The target is an ArsR/SmtB family transcription factor from Catenulispora.

Target sequence: MDTQAEQYELSHPGDEAVELTAVLSALAEPARLTIVHTVSDYGSEGGMACLDVWEKSGLTATKSTMSHHYKVLREAGLVVMWWVGAKKHVRLRRELMDVRWPGLLDAVLADSSVPRAQQKQ

Starting binder sequence: SKKEKLKERLEIAKHLKKIVTRLLAVIKEYSKNGDEKYGETYEELKEILKKAEEEEAKLEKELN

This is the structural model for those sequences.
Amino acid sequence: MDTQAEQYELSHPGDEAVELTAVLSALAEPARLTIVHTVSDYGSEGGMACLDVWEKSGLTATKSTMSHHYKVLREAGLVVMWWVGAKKHVRLRRELMDVRWPGLLDAVLADSSVPRAQQKQ
Amino acid sequence: SKKEKLKERLEIAKHLKKIVTRLLAVIKEYSKNGDEKYGETYEELKEILKKAEEEEAKLEKELN
Repeated sequence: MDTQAEQYELSHPGDEAVELTAVLSALAEPARLTIVHTVSDYGSEGGMACLDVWEKSGLTATKSTMSHHYKVLREAGLVVMWWVGAKKHVRLRRELMDVRWPGLLDAVLADSSVPRAQQKQ
Repeated sequence: SKKEKLKERLEIAKHLKKIVTRLLAVIKEYSKNGDEKYGETYEELKEILKKAEEEEAKLEKELN
């Protein structure tokens, strides 16, 4: 049953407020790097539900810990998040990253060591 | 405490070094493939790595 669901975007920094050091610091935590890879691997062009990220990523963190990770990624400017009804969704700010730092997100996503870095637990 | 905050900053610097070092290696491979548009990103990452190395050294001295 398709129903009209309320959509409600969470705040994030404007394009010019995003800083490379903040982006890199957010990605220095292996769990957050895994989230970024998961969204890239499984998300549609419009992203995916955060609960699906949790499931597909294999991360064992609690929902509250995952919520913290999403907040850090969003405040660093790496993702956009929004509510669809009672469910949060997430997508990468790929266009911003590609314009501001060409090659950065590609390098992050091409680094196949993510399974090695994040899979240590 | 102040000491615990310094240790937290040190761990952040170490983790930043690790990810930037890996990204530099990947982007260097892209440059070998003729994708020269990555040069500015590469130089920004090198500067961040240098600053993270300096922060790590400073914090290790303060914690000793």

Every structure and effect described here comes from a computed model of the complex and an assessment of its interface, not from measurement.

## Mutant 1: R22I and E44K

With R22I and E44K, the binder is predicted to bind far more weakly. In the starting design, its Arg22 forms a salt bridge with target Asp111 and a hydrogen bond to Ser113, while its Glu44 lies against target Leu20 and hydrogen-bonds to Trp101. Isoleucine cannot make those polar contacts, and lysine reverses the charge at 44. The mutant has no reliable placement, and either substitution could be responsible.

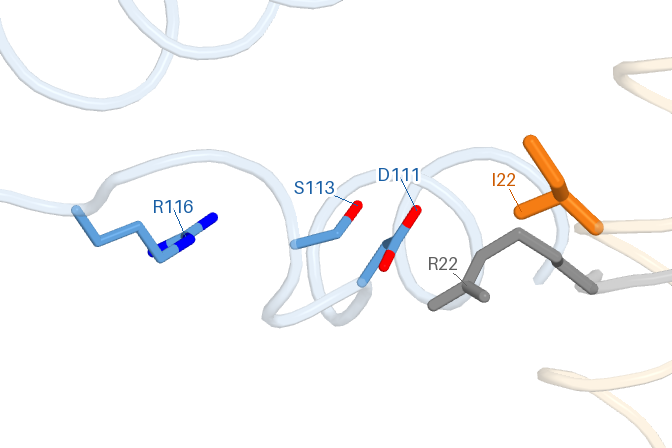
R22I near target Asp111, Ser113 and Arg116, with the old side chain in gray, the new one in orange and target residues in blue. Dashes in these pictures mark polar contacts in a single prediction; the text counts only contacts that most of the models share.

## Mutant 2: V20P and R22H

Computed binding drops sharply with V20P and R22H. Binder Val20 normally touches target Leu24 from within the first helix, which a proline is likely to distort. Histidine is shorter than arginine and mostly uncharged, so it is a poor partner for target Asp111. The model cannot settle on a bound arrangement.

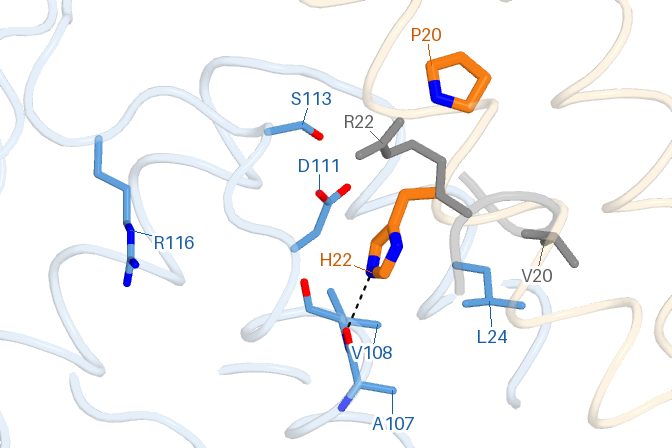
V20P and R22H with target Leu24, Ala107, Val108, Asp111, Ser113 and Arg116.

## Mutant 3: Y30D and L45H

Y30D with L45H is predicted to be very harmful. Binder Tyr30 covers target Asp106 and Ala107 and hydrogen-bonds to the Asp106 backbone, while Leu45, on the second helix, meets target Leu24 and Leu104. Putting an acid beside an acid and a polar ring between leucines may explain why the docking becomes uncertain.

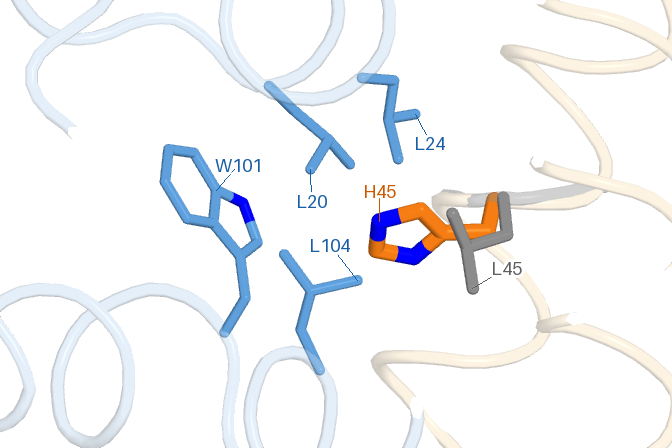
L45H, overlaid on the earlier design's pose, with target Leu20, Leu24, Trp101 and Leu104.

## Mutant 4: L23H and E44Q

The mutant carrying L23H and E44Q is expected to bind much more weakly. Binder Leu23 rests on target Ala107 and Val108, a nonpolar patch with little to offer histidine's nitrogens. Glutamine at 44 could in principle still bond to target Trp101, which makes L23H the likelier problem, but no dependable complex emerges to confirm this.

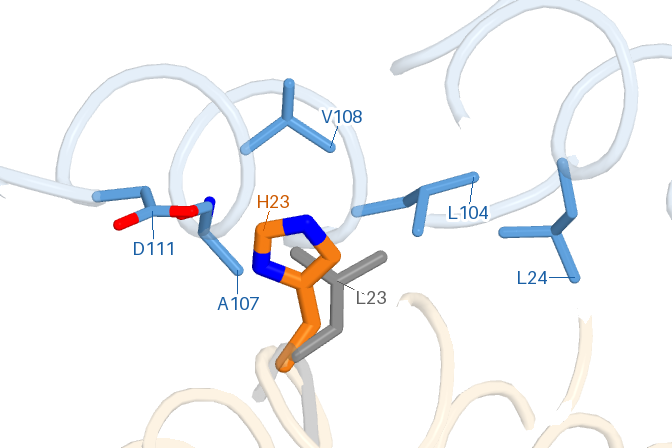
L23H with target Leu24, Leu104, Ala107, Val108 and Asp111.

## Mutant 5: I12Y and R22Y

Computed binding goes down with I12Y and R22Y. Where binder Ile12 only grazes target Ser25, tyrosine leans on it and hydrogen-bonds to its side chain and backbone. Tyr22, however, gives up arginine's salt bridge and hydrogen bond for faint contact with target Ala107, Ala110 and Asp111. That loss appears to outweigh the gain at 12.

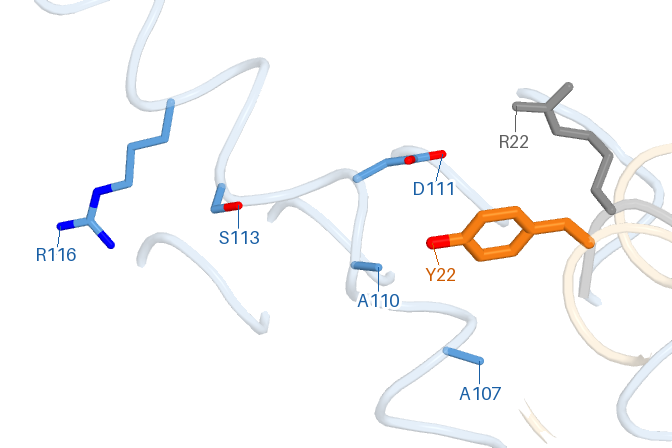
R22Y with target Ala107, Ala110, Asp111, Ser113 and Arg116.

## Mutant 6: E44V and L45F

Together, E44V and L45F lower computed binding steeply, leaving no trustworthy pose. Valine cannot accept the hydrogen bond from target Trp101. Phenylalanine keeps position 45 hydrophobic, but its rigid ring may not fit the space leucine fills between target Leu24 and Leu104.

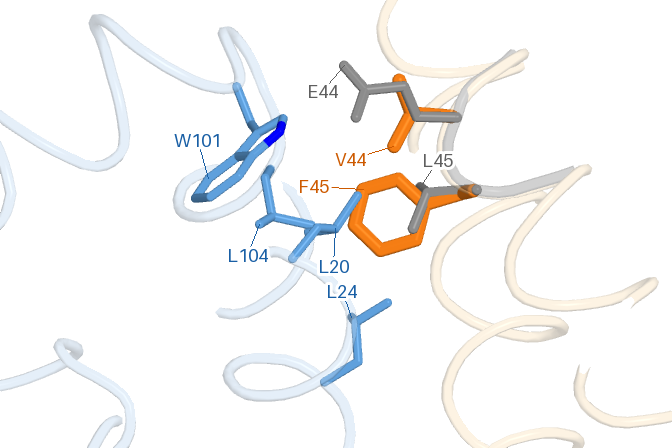
E44V and L45F, overlaid on the earlier design's pose, with target Leu20, Leu24, Trp101 and Leu104.

## Mutant 7: I19M and L23E

I19M and L23E are predicted to weaken binding greatly. Binder Ile19 touches target Leu27 and Ala28, and methionine preserves its nonpolar character. Glutamate at 23 would bury a charge against target Ala107 and Val108, making it the more plausible cause, though the placement is too uncertain to show new contacts.

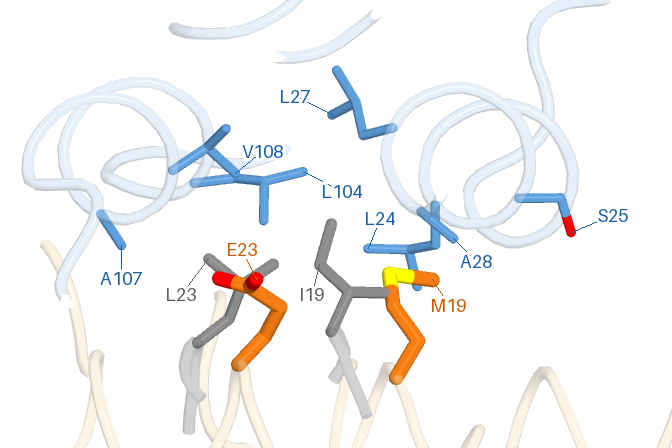
I19M and L23E with target Leu24, Ser25, Leu27, Ala28, Leu104, Ala107 and Val108.

## Mutant 8: R22E and E44D

Predicted binding is far weaker with R22E and E44D, and the binder finds no convincing position. Glutamate at 22 would turn the attraction to target Asp111 into repulsion. Aspartate at 44 keeps the charge but has less reach toward target Trp101.

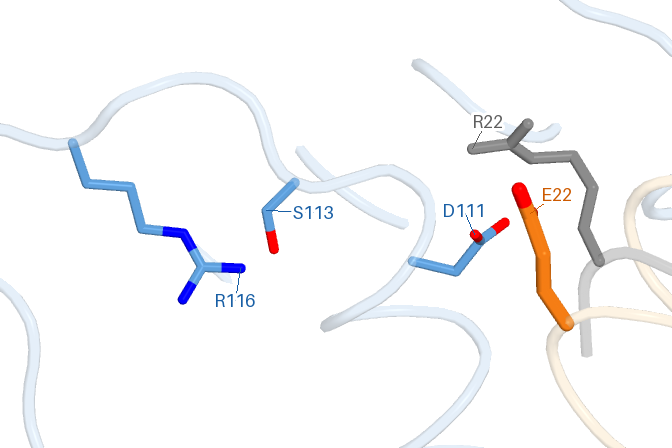
R22E with target Asp111, Ser113 and Arg116.

## Mutant 9: K37R and T41N

The pair K37R and T41N is predicted to be strongly harmful. Binder Lys37 only brushes target Pro102, whereas Thr41 hydrogen-bonds to the Pro102 backbone and touches Leu104. Asparagine can also donate a hydrogen bond, but it has a different reach and lacks threonine's methyl group. That mismatch could be why no well-defined complex forms in the model.

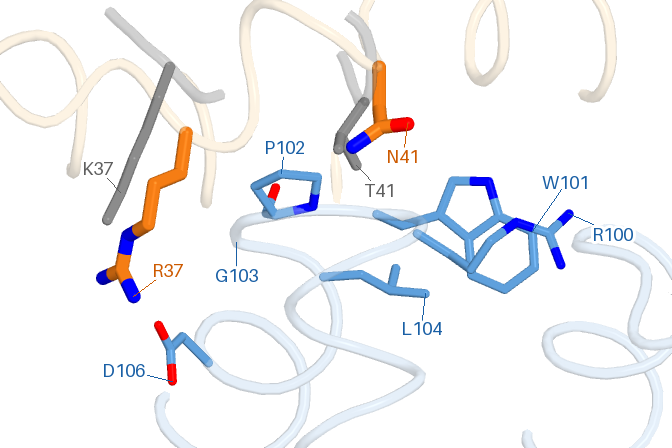
K37R and T41N, overlaid on the earlier design's pose, with target Arg100, Trp101, Pro102, Gly103, Leu104 and Asp106.

## Mutant 10: H15A and K37E

With H15A and K37E, the binder is predicted to bind more tightly. Alanine keeps only a trace of His15's contact with target Ala28, while Glu37 settles against target Pro102 more fully than lysine does. Alanine's preference for helices may contribute, as may a negative charge near target Arg100, although no salt bridge is seen. Both substitutions are carried forward.

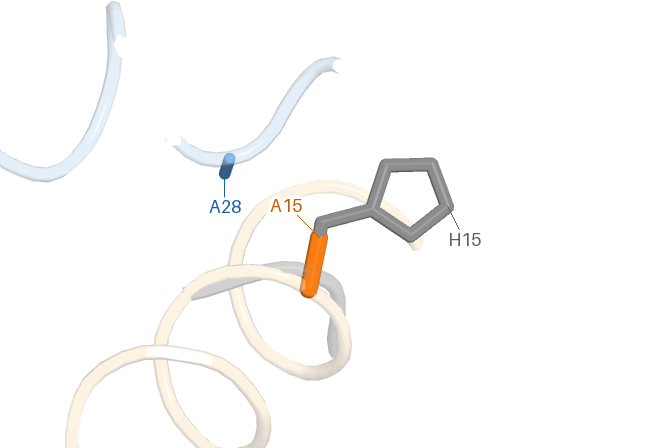
H15A beside target Ala28.

## Mutant 11: I19F and V26T

Computed binding goes up when I19F and V26T are added. Binder Phe19 retains isoleucine's contacts with target Leu27 and Ala28 and extends to Leu24 and Leu33. Thr26 sits on target Ala107 just as valine does. The ring's wider hydrophobic coverage is the likely source of the gain, though it is not tested alone. This mutant becomes the best design so far.

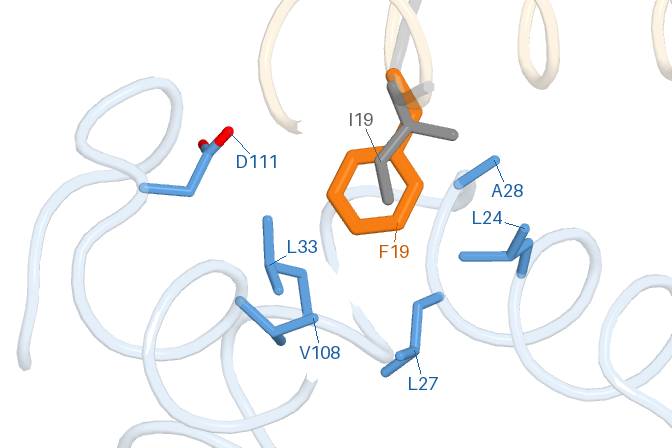
I19F with target Leu24, Leu27, Ala28, Leu33, Val108 and Asp111.

## Mutant 12: R22Y and E44D

Against the best design so far, R22Y with E44D is predicted to bind more weakly. Binder Tyr22 hydrogen-bonds to the backbone of target Ala107, but arginine's links to Asp111 and Ser113 are gone. The shorter Asp44 loses the hydrogen bond to target Trp101 and only skims that residue and Leu20. Both positions seem to need the reach and chemistry of their original side chains.

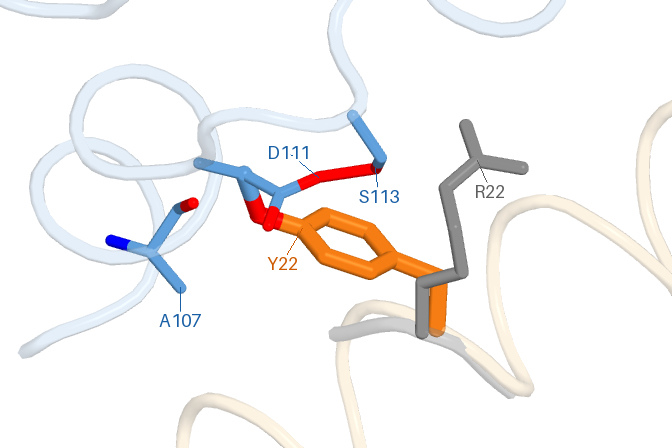
R22Y with target Ala107, Asp111 and Ser113.

## Mutant 13: L23F and L45F

L23F and L45F bring a large fall in computed binding. Binder Leu23 faces target Ala107 and Val108, and Leu45 faces target Leu24 and Leu104. Both positions stay hydrophobic, yet the model can no longer place the binder reliably. At least one of these sites probably depends on leucine's size and shape.

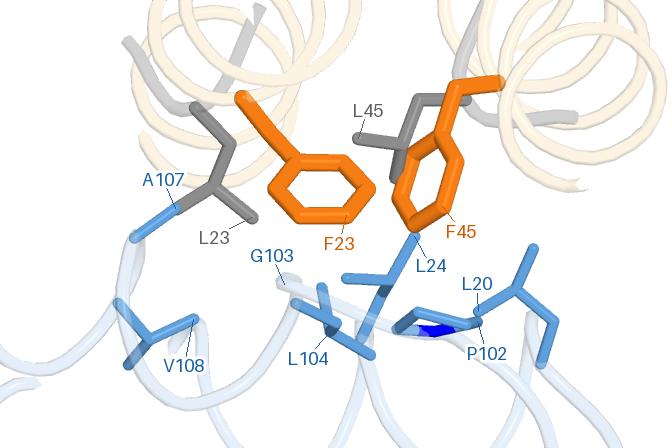
L23F and L45F with target Leu20, Leu24, Pro102, Gly103, Leu104, Ala107 and Val108.

## Mutant 14: I12K and I48V

I12K with I48V is predicted to be helpful. Neither isoleucine nor lysine at binder position 12 makes lasting contact with the target. Val48 touches target Leu20 and Leu24 as isoleucine does, and binder Glu44 loses its contact with Leu20. These contacts do not explain the gain, though lysine may better suit an exposed position. Both substitutions join the best design so far.

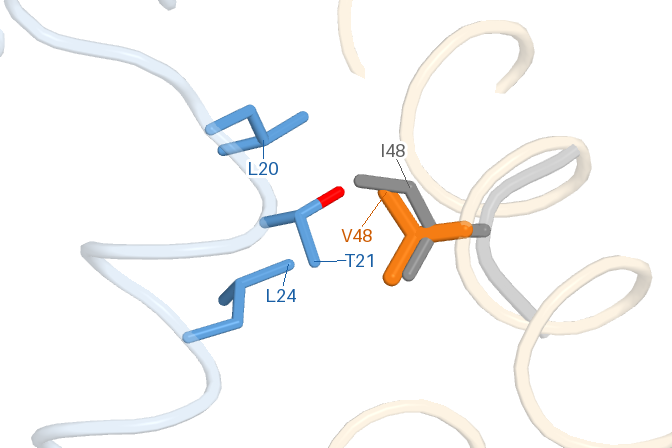
I48V with target Leu20, Thr21 and Leu24.

## Mutant 15: I27W and T41M

The I27W and T41M mutant is predicted to bind far more weakly. Binder Trp27 adds target Gly103 and Leu104 to isoleucine's contact with Ala107. Met41 still touches target Trp101 but loses Leu104 and the hydrogen bond to the Pro102 backbone.

Elsewhere, binder Tyr38 leaves target Pro102 and Leu45 leaves Leu104, while Phe19 gains Val108 and Glu44 regains Leu20. The added bulk seems to shift the second helix against the target's loop, at a cost the new contacts do not repay.

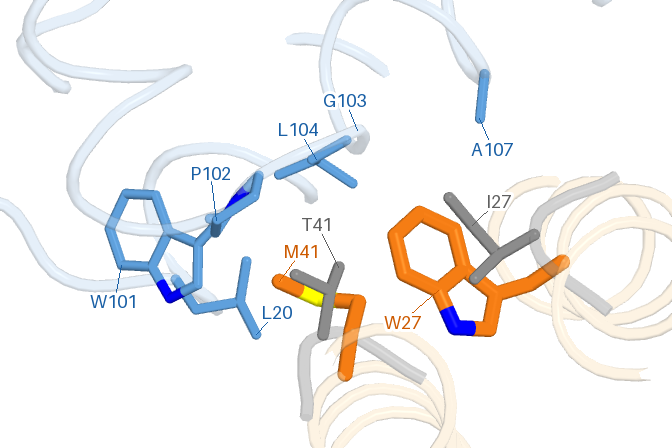
I27W and T41M with target Leu20, Trp101, Pro102, Gly103, Leu104 and Ala107.

## Mutant 16: I27L and Y30R

I27L and Y30R are predicted to be harmless, leaving computed binding about the same. Binder Leu27 reaches target Gly103 as well as Ala107, and Phe19 picks up Val108. Arg30 keeps tyrosine's contact with target Asp106, without a salt bridge, and loses Ala107. Small gains and losses may cancel, and neither substitution is kept.

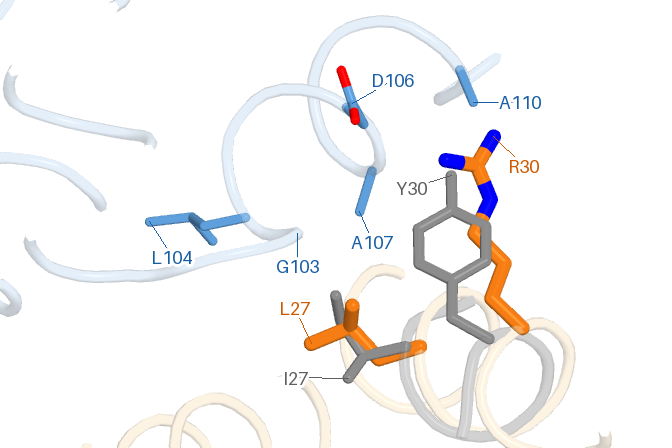
I27L and Y30R with target Gly103, Leu104, Asp106, Ala107 and Ala110.

## Mutant 17: Y30R and Y38D

Pairing Y30R with Y38D lowers computed binding. Binder Arg30 now makes only glancing contact with target Asp106, Ala107 and Ala110. The ring of Tyr38 covers target Pro102 and Gly103, whereas aspartate scarcely reaches Pro102. Since Y30R is tolerated alongside I27L, losing the ring at 38 is the likelier cause, although Leu27 may have compensated in that mutant.

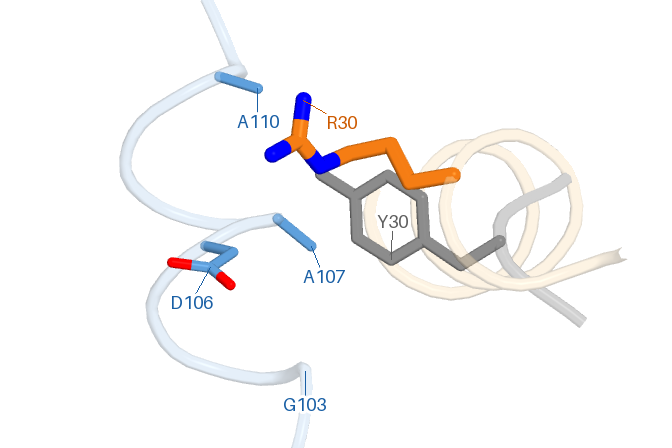
Y30R with target Gly103, Asp106, Ala107 and Ala110.

## Mutant 18: E11R and T26I

Computed binding is essentially unchanged by E11R and T26I. Binder Arg11 forms a salt bridge with target Glu29, where glutamate has no lasting contact. Ile26 extends threonine's contact with target Ala107 to Ala110 and Asp111. Binder Arg22 also lies closer against Asp111, while Thr41 loses touch with target Trp101. The added contacts bring no net benefit, perhaps because they lie at the exposed rim, and the substitutions are not retained.

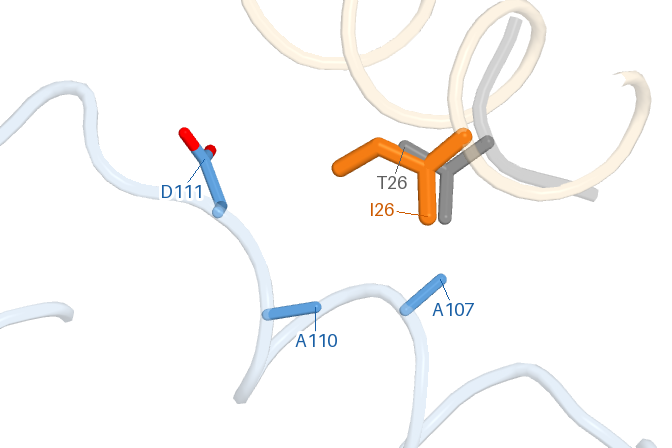
T26I with target Ala107, Ala110 and Asp111.

## Mutant 19: T26L and T41F

T26L with T41F is predicted to be very harmful. Binder Leu26 touches target Asp111 in place of Ala107. Phe41 keeps contact with target Trp101 and Leu104 but cannot hydrogen-bond to the Pro102 backbone.

Binder Glu44 regains target Leu20, but Tyr30 loses Ala107, Tyr38 loses Pro102 and Leu45 loses Leu104. The last two losses also accompany T41M, suggesting that a large side chain at 41 pushes its neighbors off the target.

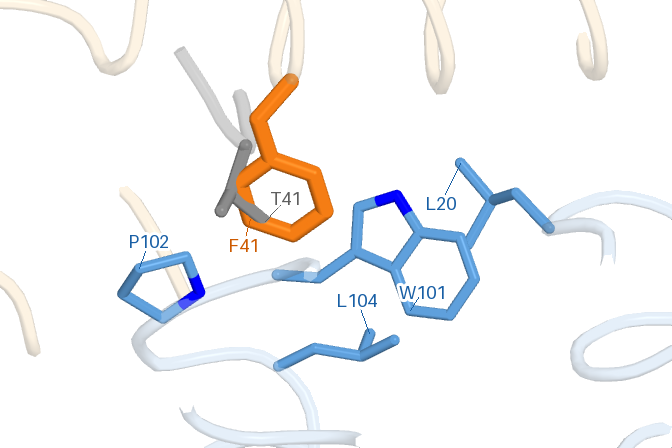
T41F with target Leu20, Trp101, Pro102 and Leu104.

## What this target wants from a binder

The best design overall is mutant 14, which carries I12K, H15A, I19F, V26T, K37E and I48V. It has a confidently modelled interface and is predicted to bind far more tightly than the starting design.

Final binder sequence: SKKEKLKERLEKAKALKKFVTRLLATIKEYSKNGDEEYGETYEELKEVLKKAEEEEAKLEKELN

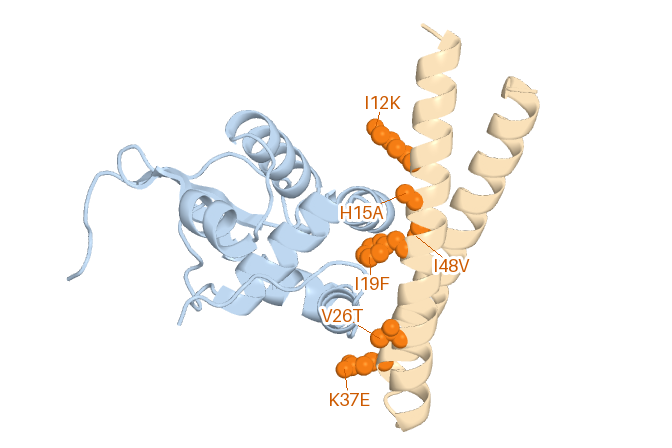
The final complex, with the target in pale blue, the binder in pale orange and side chains that differ from the start as orange spheres.

The predictions favor a closely fitted hydrophobic center, though paired substitutions make each position's role an inference. Binder Leu16, Phe19, Val20, Leu45 and Val48 surround target Leu24, and Leu23 covers target Ala107 and Val108. An aromatic ring suits position 19, where it reaches target Leu33. Positions 23 and 45 do best as leucine, since every mutant with a polar or aromatic residue at either loses its reliable pose.

Around that center, the predictions favor keeping binder Arg22 for target Asp111 and Ser113, Glu44 for Trp101, and the small Thr41 for the Pro102 backbone. Tyr38 and Glu37 cover the same target loop at Pro102. Binder positions 26, 27 and 30, near target Ala107, look more tolerant: threonine or isoleucine serves at 26, isoleucine or leucine at 27, and tyrosine at 30, or arginine when paired with Leu27.

The changes to avoid on this computed evidence are buried charges, proline within the first helix, extra bulk at 41, and giving up the polar bonds at 22, 41 or 44 in exchange for contacts elsewhere.